Scientist: The target is a DUF1878 domain-containing protein from Bacillota, possibly just one domain of it: MRHFDELDKRLDYIEFRQELLFENTDLTRLLFEYEIDRKQYKKIMDLMEAYRKKLDNKESVNHGTFETEMFRIVPECHEDYHMCEYIARAFMDEHRWEEVFPALYGDMPKYKFLKSENG

The starting minibinder, of 93 residues, is: MFRDRLRSLRAAIAFAEAIEERYAEGEEGEEVRREARAVRRLASAAYDLLERFVEGPDPRDPAARRFGRRLERAYRSLLAPVVRLLRRALRRV

This is the structural model for those sequences.
Amino acid sequence: MRHFDELDKRLDYIEFRQELLFENTDLTRLLFEYEIDRKQYKKIMDLMEAYRKKLDNKESVNHGTFETEMFRIVPECHEDYHMCEYIARAFMDEHRWEEVFPALYGDMPKYKFLKSENG
Amino acid sequence: MFRDRLRSLRAAIAFAEAIEERYAEGEEGEEVRREARAVRRLASAAYDLLERFVEGPDPRDPAARRFGRRLERAYRSLLAPVVRLLRRALRRV
């Protein structure tokens, strides 16, 4: 029984990665390259939703806290701050939780243009 | 039957590795290199899984039969990316 649990998990991962490759968007390429599995992806989406709720409630957010929680979800990528930034941006580019990225990263010099446009 | 699939996967891995090496540098090959890396990673994972399946469960076990059908579908789904990579490599010759 344990042997099929292991094999099933491995096949679930392969199936997920085939879905990512077939869809071939900026987001799914990031998920593939960072070796993020389906469970982790689900938790990342839950995190994005939690940050949307914080913004809806006018709570202050910051990228440091967001990044710490991302590293808990994908510990293999601990301290890869680019992963956190790129994934949040890819969601914005797909119009999913699109207000979260500017709130987290919009004060950075390279992203100041986002604040003036959303105004 | 699965021995043939193991051979095919090994061949796909070796082919993808050769493409990655051929296009290791340069912007013009970046898309081909990326696709080859994806094929190699998927084929390697499928190979390891199929090898464990061949070595492990009793093929008469209903759970093993269900897993085998899922694995066969995953294997067939990998064929399309491998064929696409082959077509791209031939065009760049």

Where do they meet?

Colleague: Binder helices 2 and 3 cover a mostly helical site. The target offers a hydrophobic strip through F4, L7, L11 and I14, continuing to L21, F22 and F32, with charged residues alongside. The structures, and every verdict on binding, are computed rather than measured.

Scientist: Each step mutates the incumbent, the best binder so far. Would L49F be a gain or a loss for binding?

Colleague: A large predicted loss. Binder L49, on helix 2, nestles among target L7, R10, L11 and I14. With phenylalanine the binder cannot be placed reliably, suggesting that the ring fits this space poorly.

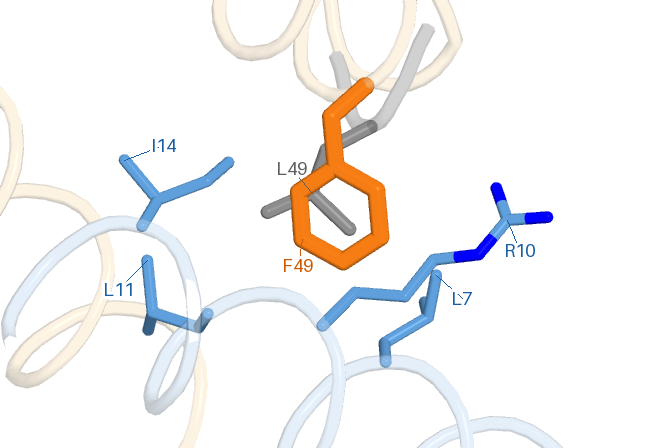
L49F beside target L7, R10, L11 and I14, with the old side chain gray, the new one orange and target residues blue. Each close-up shows one of several predicted models, with close polar atoms joined by dashes; the text counts only contacts that most of the models share.

Scientist: So if I introduce A74G, does binding go down?

Colleague: Yes, it's predicted to drop. Binder A74, on helix 3, makes a backbone hydrogen bond to target Q18. The variant's placement is uncertain; glycine may loosen the helix presenting that bond.

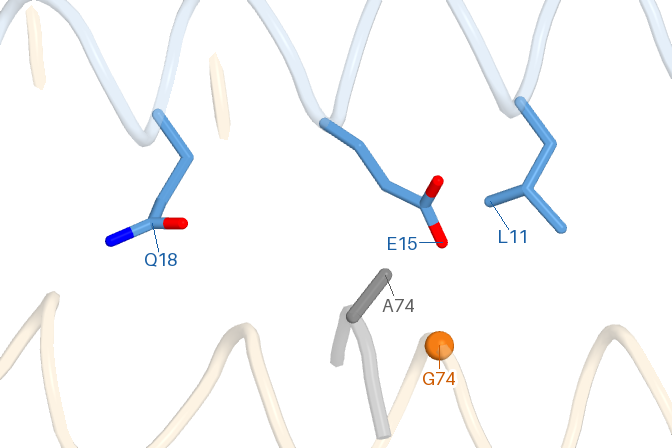
A74G with target L11, E15 and Q18.

Scientist: Does A45R push affinity up or down?

Colleague: Down, in the prediction. Binder A45, on helix 2, rests against target I14. Arginine gives no dependable arrangement, perhaps because it is too long for such a close approach.

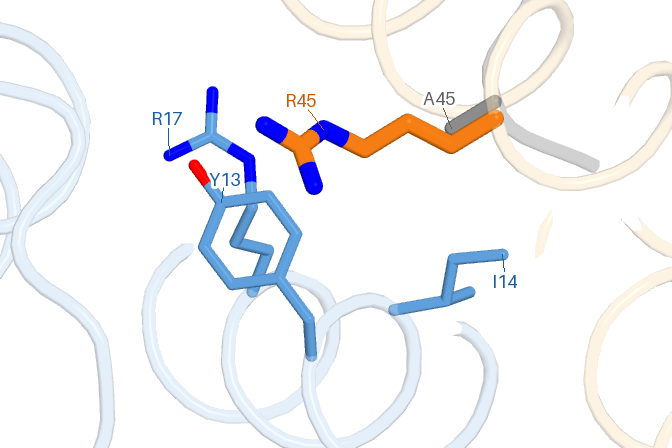
A45R laid onto the earlier design's pose, with target Y13, I14 and R17.

Scientist: Is binding gained or reduced with L49N?

Colleague: Predicted binding is greatly reduced, and the binding mode becomes unclear. Short, polar asparagine probably cannot replace leucine against target L7, L11 and I14. Taken with phenylalanine, this suggests that both shape and hydrophobicity matter.

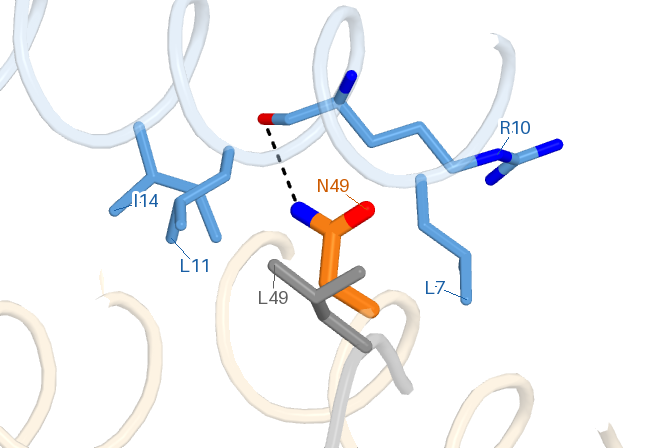
L49N with target L7, R10, L11 and I14.

Scientist: What does A38F do to the strength of the complex?

Colleague: It's predicted to strengthen it. On binder helix 2, alanine reaches only target F32, whereas phenylalanine also meets L21, R29 and E33, plausibly filling vacant space. Binder R41 takes over from L42 against target F32, and binder R70 loses its salt bridge to target D12. A38F joins the incumbent.

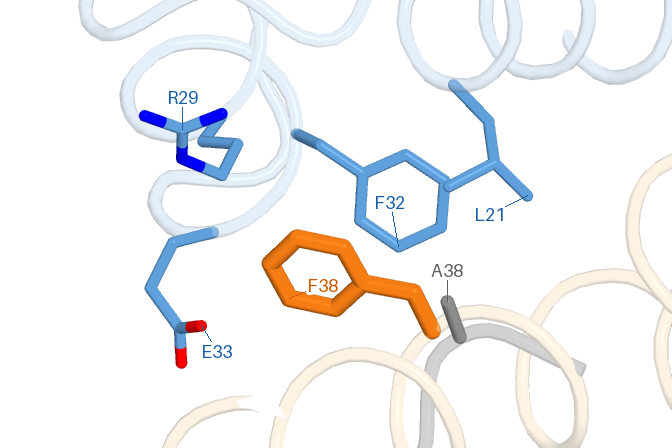
A38F with target L21, R29, F32 and E33.

Scientist: Would R34E be a gain or a loss?

Colleague: A large computed loss. Binder R34, on helix 2, lies near target R29, so reversing its charge looks attractive on paper. Yet glutamate leaves no trustworthy pose, and the contacts don't explain why.

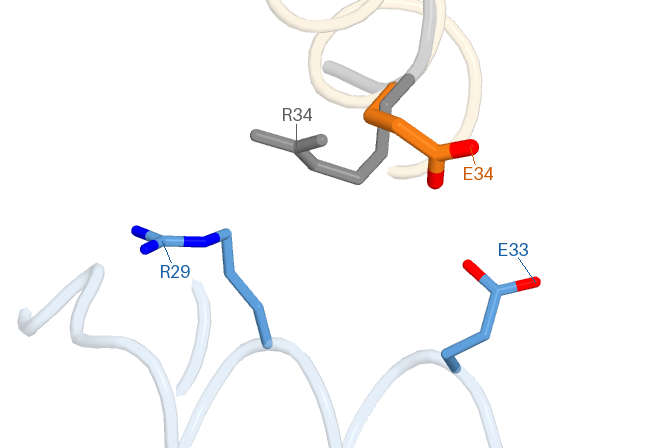
R34E laid onto the earlier design's pose, with target R29 and E33.

Scientist: If I introduce L49F with A38F in place, does binding go down?

Colleague: Yes, predicted binding drops sharply. Leucine's fit among target L7, R10, L11 and I14 again gives way to an uncertain complex. The added packing from binder F38 apparently cannot compensate.

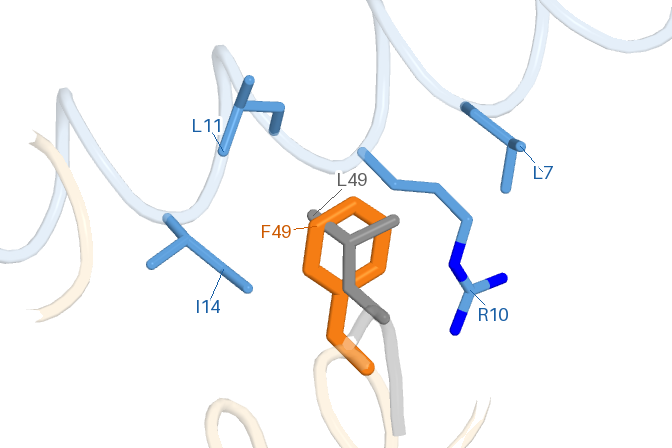
L49F with target L7, R10, L11 and I14.

Scientist: In your opinion, does A63E push affinity up or down?

Colleague: Up, as modelled. This helix 3 position keeps touching target F4, although glutamate sits near the like charge of target D8. Elsewhere, binder F53 meets target F4, and binder R66 and R70 gain salt bridges to target D8 and D12 respectively, while binder R52 leaves target L7. The benefit may therefore be indirect. A63E is carried forward.

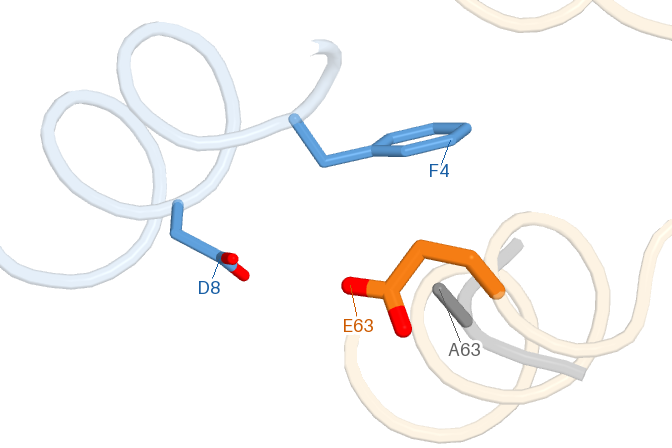
A63E with target F4 and D8.

Scientist: Is binding gained or reduced with R84I?

Colleague: Greatly reduced, by prediction. Binder R84, on helix 3, hydrogen-bonds to the backbone of target L21. Isoleucine's side chain has no donor and finds no lasting contact, so this end of the interface probably loses an anchor.

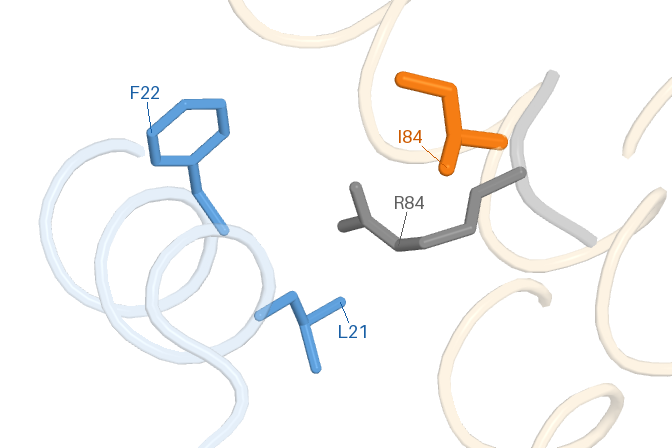
R84I with target L21 and F22.

Scientist: What does P81L do to the strength of the complex?

Colleague: It strengthens the modelled complex greatly. Binder P81 touches only target L21, while leucine also reaches Q18 and F22. Binder S77 and A80 now lean on target F22 too, and binder L42 meets target R17. Leucine likely buries more hydrophobic surface, and removing proline may also regularize helix 3. The incumbent takes on P81L.

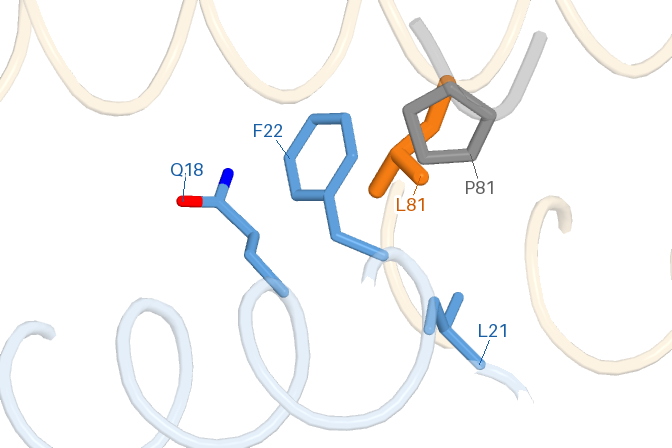
P81L with target Q18, L21 and F22.

Scientist: Would F38E be a gain or a loss?

Colleague: A predicted loss. Glutamate still touches target L21, R29 and F32 and forms a salt bridge with R29, but gives up E33. Binder R52 gains a bridge to target E6, while binder R84 loses a hydrogen bond to the target F22 backbone. The new charge pairs apparently don't make up for the ring's nonpolar bulk.

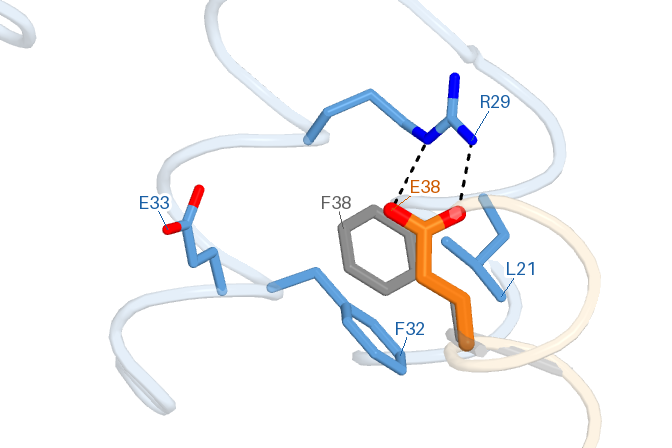
F38E with target L21, R29, F32 and E33.

Scientist: So if I introduce S77F, does binding go down?

Colleague: No, it's expected to hold steady. On helix 3, the ring adds target Q18 to serine's contact with F22. However, binder A80 leaves target F22 and binder R41 loses its bridge to target E33, so the changes may cancel. Serine stays.

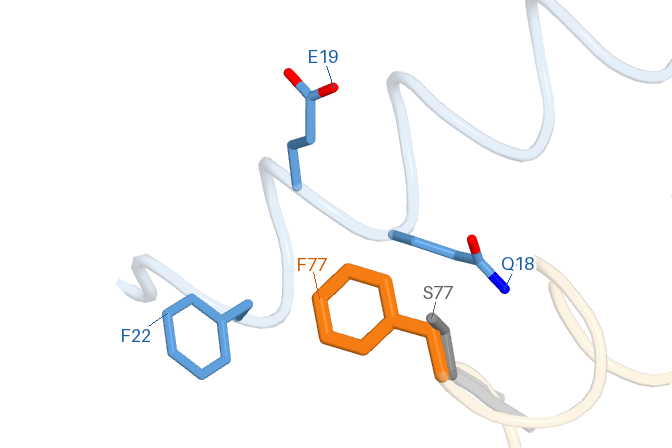
S77F with target Q18, E19 and F22.

Scientist: Which way does R52A push affinity?

Colleague: Neither direction, it seems from the prediction. Binder R52, on helix 2, sits near the like charge of target R10. Alanine removes that pairing but only grazes target L7 and R10, so neither side chain appears to contribute much. The incumbent keeps R52.

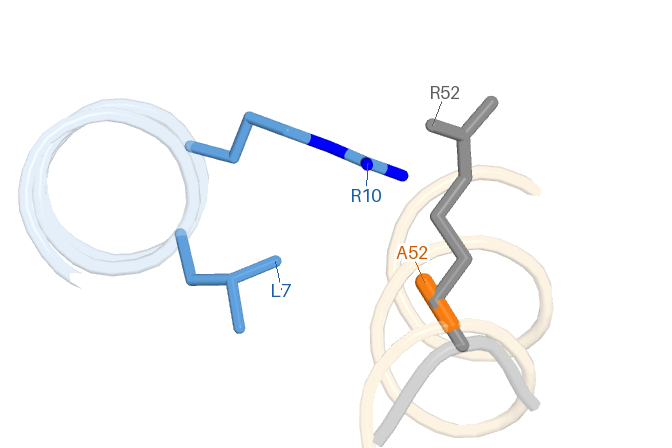
R52A with target L7 and R10.

Scientist: Is binding gained or reduced with F53Y?

Colleague: Neither; computed binding is about unchanged. Binder F53, on helix 2, touches target F4, whereas tyrosine makes no consistent contact. Other binder residues also cover F4, which may explain the tolerance. F53 remains.

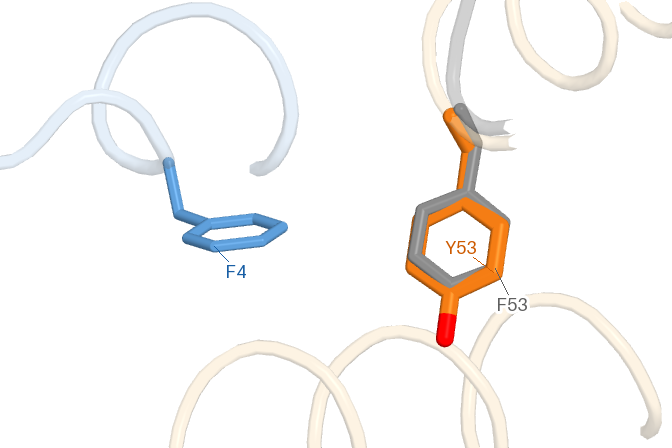
F53Y with target F4.

Scientist: What does R70H do to the strength of the complex?

Colleague: It's predicted to weaken it severely. From helix 3, binder R70 forms salt bridges with target D8, D12 and E15 and lies against L11. Histidine retains only the L11 contact, presumably being too short and too seldom charged for that acidic patch. Contacts shift elsewhere too, including a new bridge from binder R41 to target E35, without rescuing it.

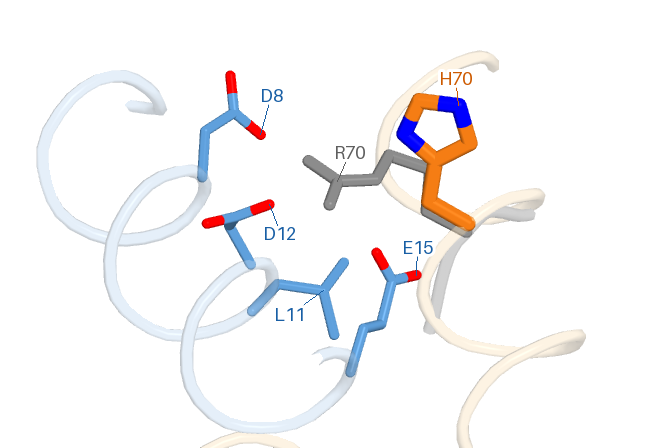
R70H with target D8, L11, D12 and E15.

Scientist: Would A80W be a gain or a loss?

Colleague: Neither one, as predicted. On helix 3, tryptophan meets target F22 just as alanine does, and binder R84 loses its bond to that residue's backbone. The extra bulk finds no new partner, and alanine stays.

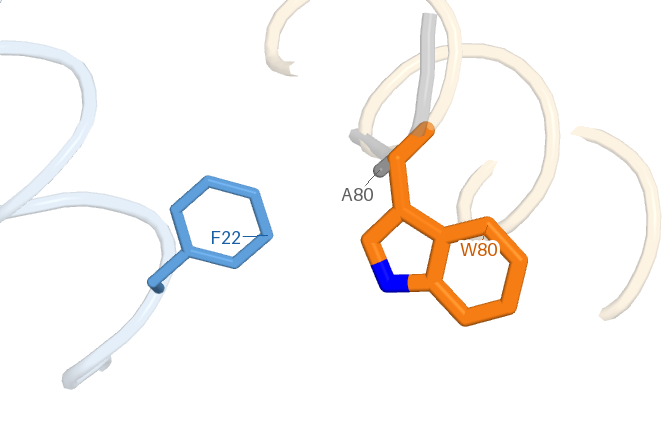
A80W with target F22.

Scientist: If I introduce L71F, does binding go down?

Colleague: No, modelled binding holds steady. Binder L71, on helix 3, rests against target L11, which phenylalanine merely brushes. Binder L42 picks up target L21 and F32, perhaps offsetting that and the lost bond from binder R84 to target F22. Leucine is retained.

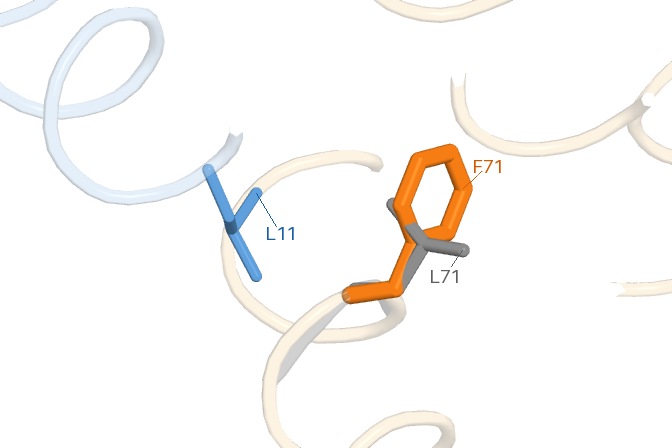
L71F with target L11.

Scientist: What's your view on whether L49D pushes affinity up or down?

Colleague: Far down, by prediction, with no reliable placement of the binder. Aspartate would put a short, charged group where leucine meets target L7, L11 and I14. Nearby target R10 probably cannot repay the cost of burying it.

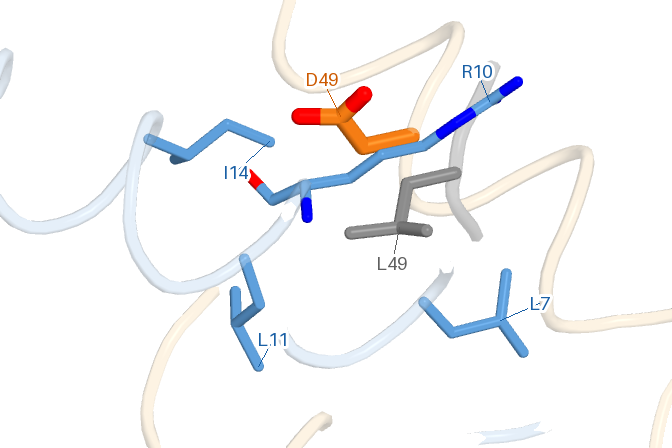
L49D laid onto the earlier design's pose, with target L7, R10, L11 and I14.

Scientist: Is binding gained or reduced with A11G?

Colleague: Neither; it's predicted to stay about the same. Binder position 11 is on helix 1, where neither residue keeps contact with the target. The bond from binder R84 to the target F22 backbone disappears, again without evident cost. The mutation isn't kept.

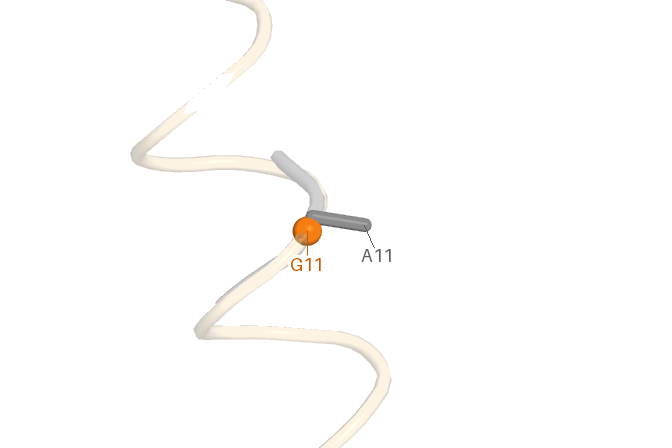
A11G, with no target residue close enough to be drawn.

Scientist: Which design is best overall?

Colleague: The one carrying A38F+A63E+P81L, with a confidently modelled interface and far better predicted binding than the start: MFRDRLRSLRAAIAFAEAIEERYAEGEEGEEVRREARFVRRLASAAYDLLERFVEGPDPRDPEARRFGRRLERAYRSLLALVVRLLRRALRRV

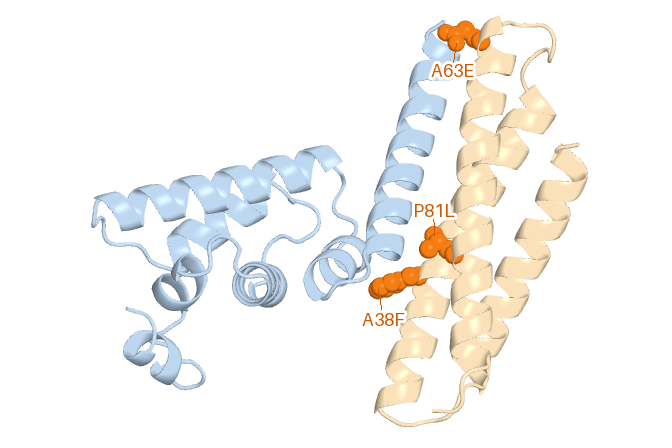
The whole final complex, with the target pale blue, the binder pale orange and side chains that differ from the start as orange spheres.

Scientist: So what does this target want from a binder?

Colleague: The predictions favor well-fitted hydrophobic side chains: binder L49 among target L7, L11 and I14, binder F38 by target L21 and F32, and binder L81 against target L21 and F22. Around these, they favor arginine at binder position 70 for target D8, D12 and E15, and at 84 for the target L21 backbone. They also prefer binder E63 and R34, for less clear reasons.

On the binder, they argue against aromatic, polar or charged replacements at 49, glutamate at 34 or 38, and proline at 81. Alanine fares better than arginine at 45 or glycine at 74. Larger rings at 71, 77 and 80 bring no predicted gain, so added bulk appears to pay only where it extends the packing without giving up as much elsewhere.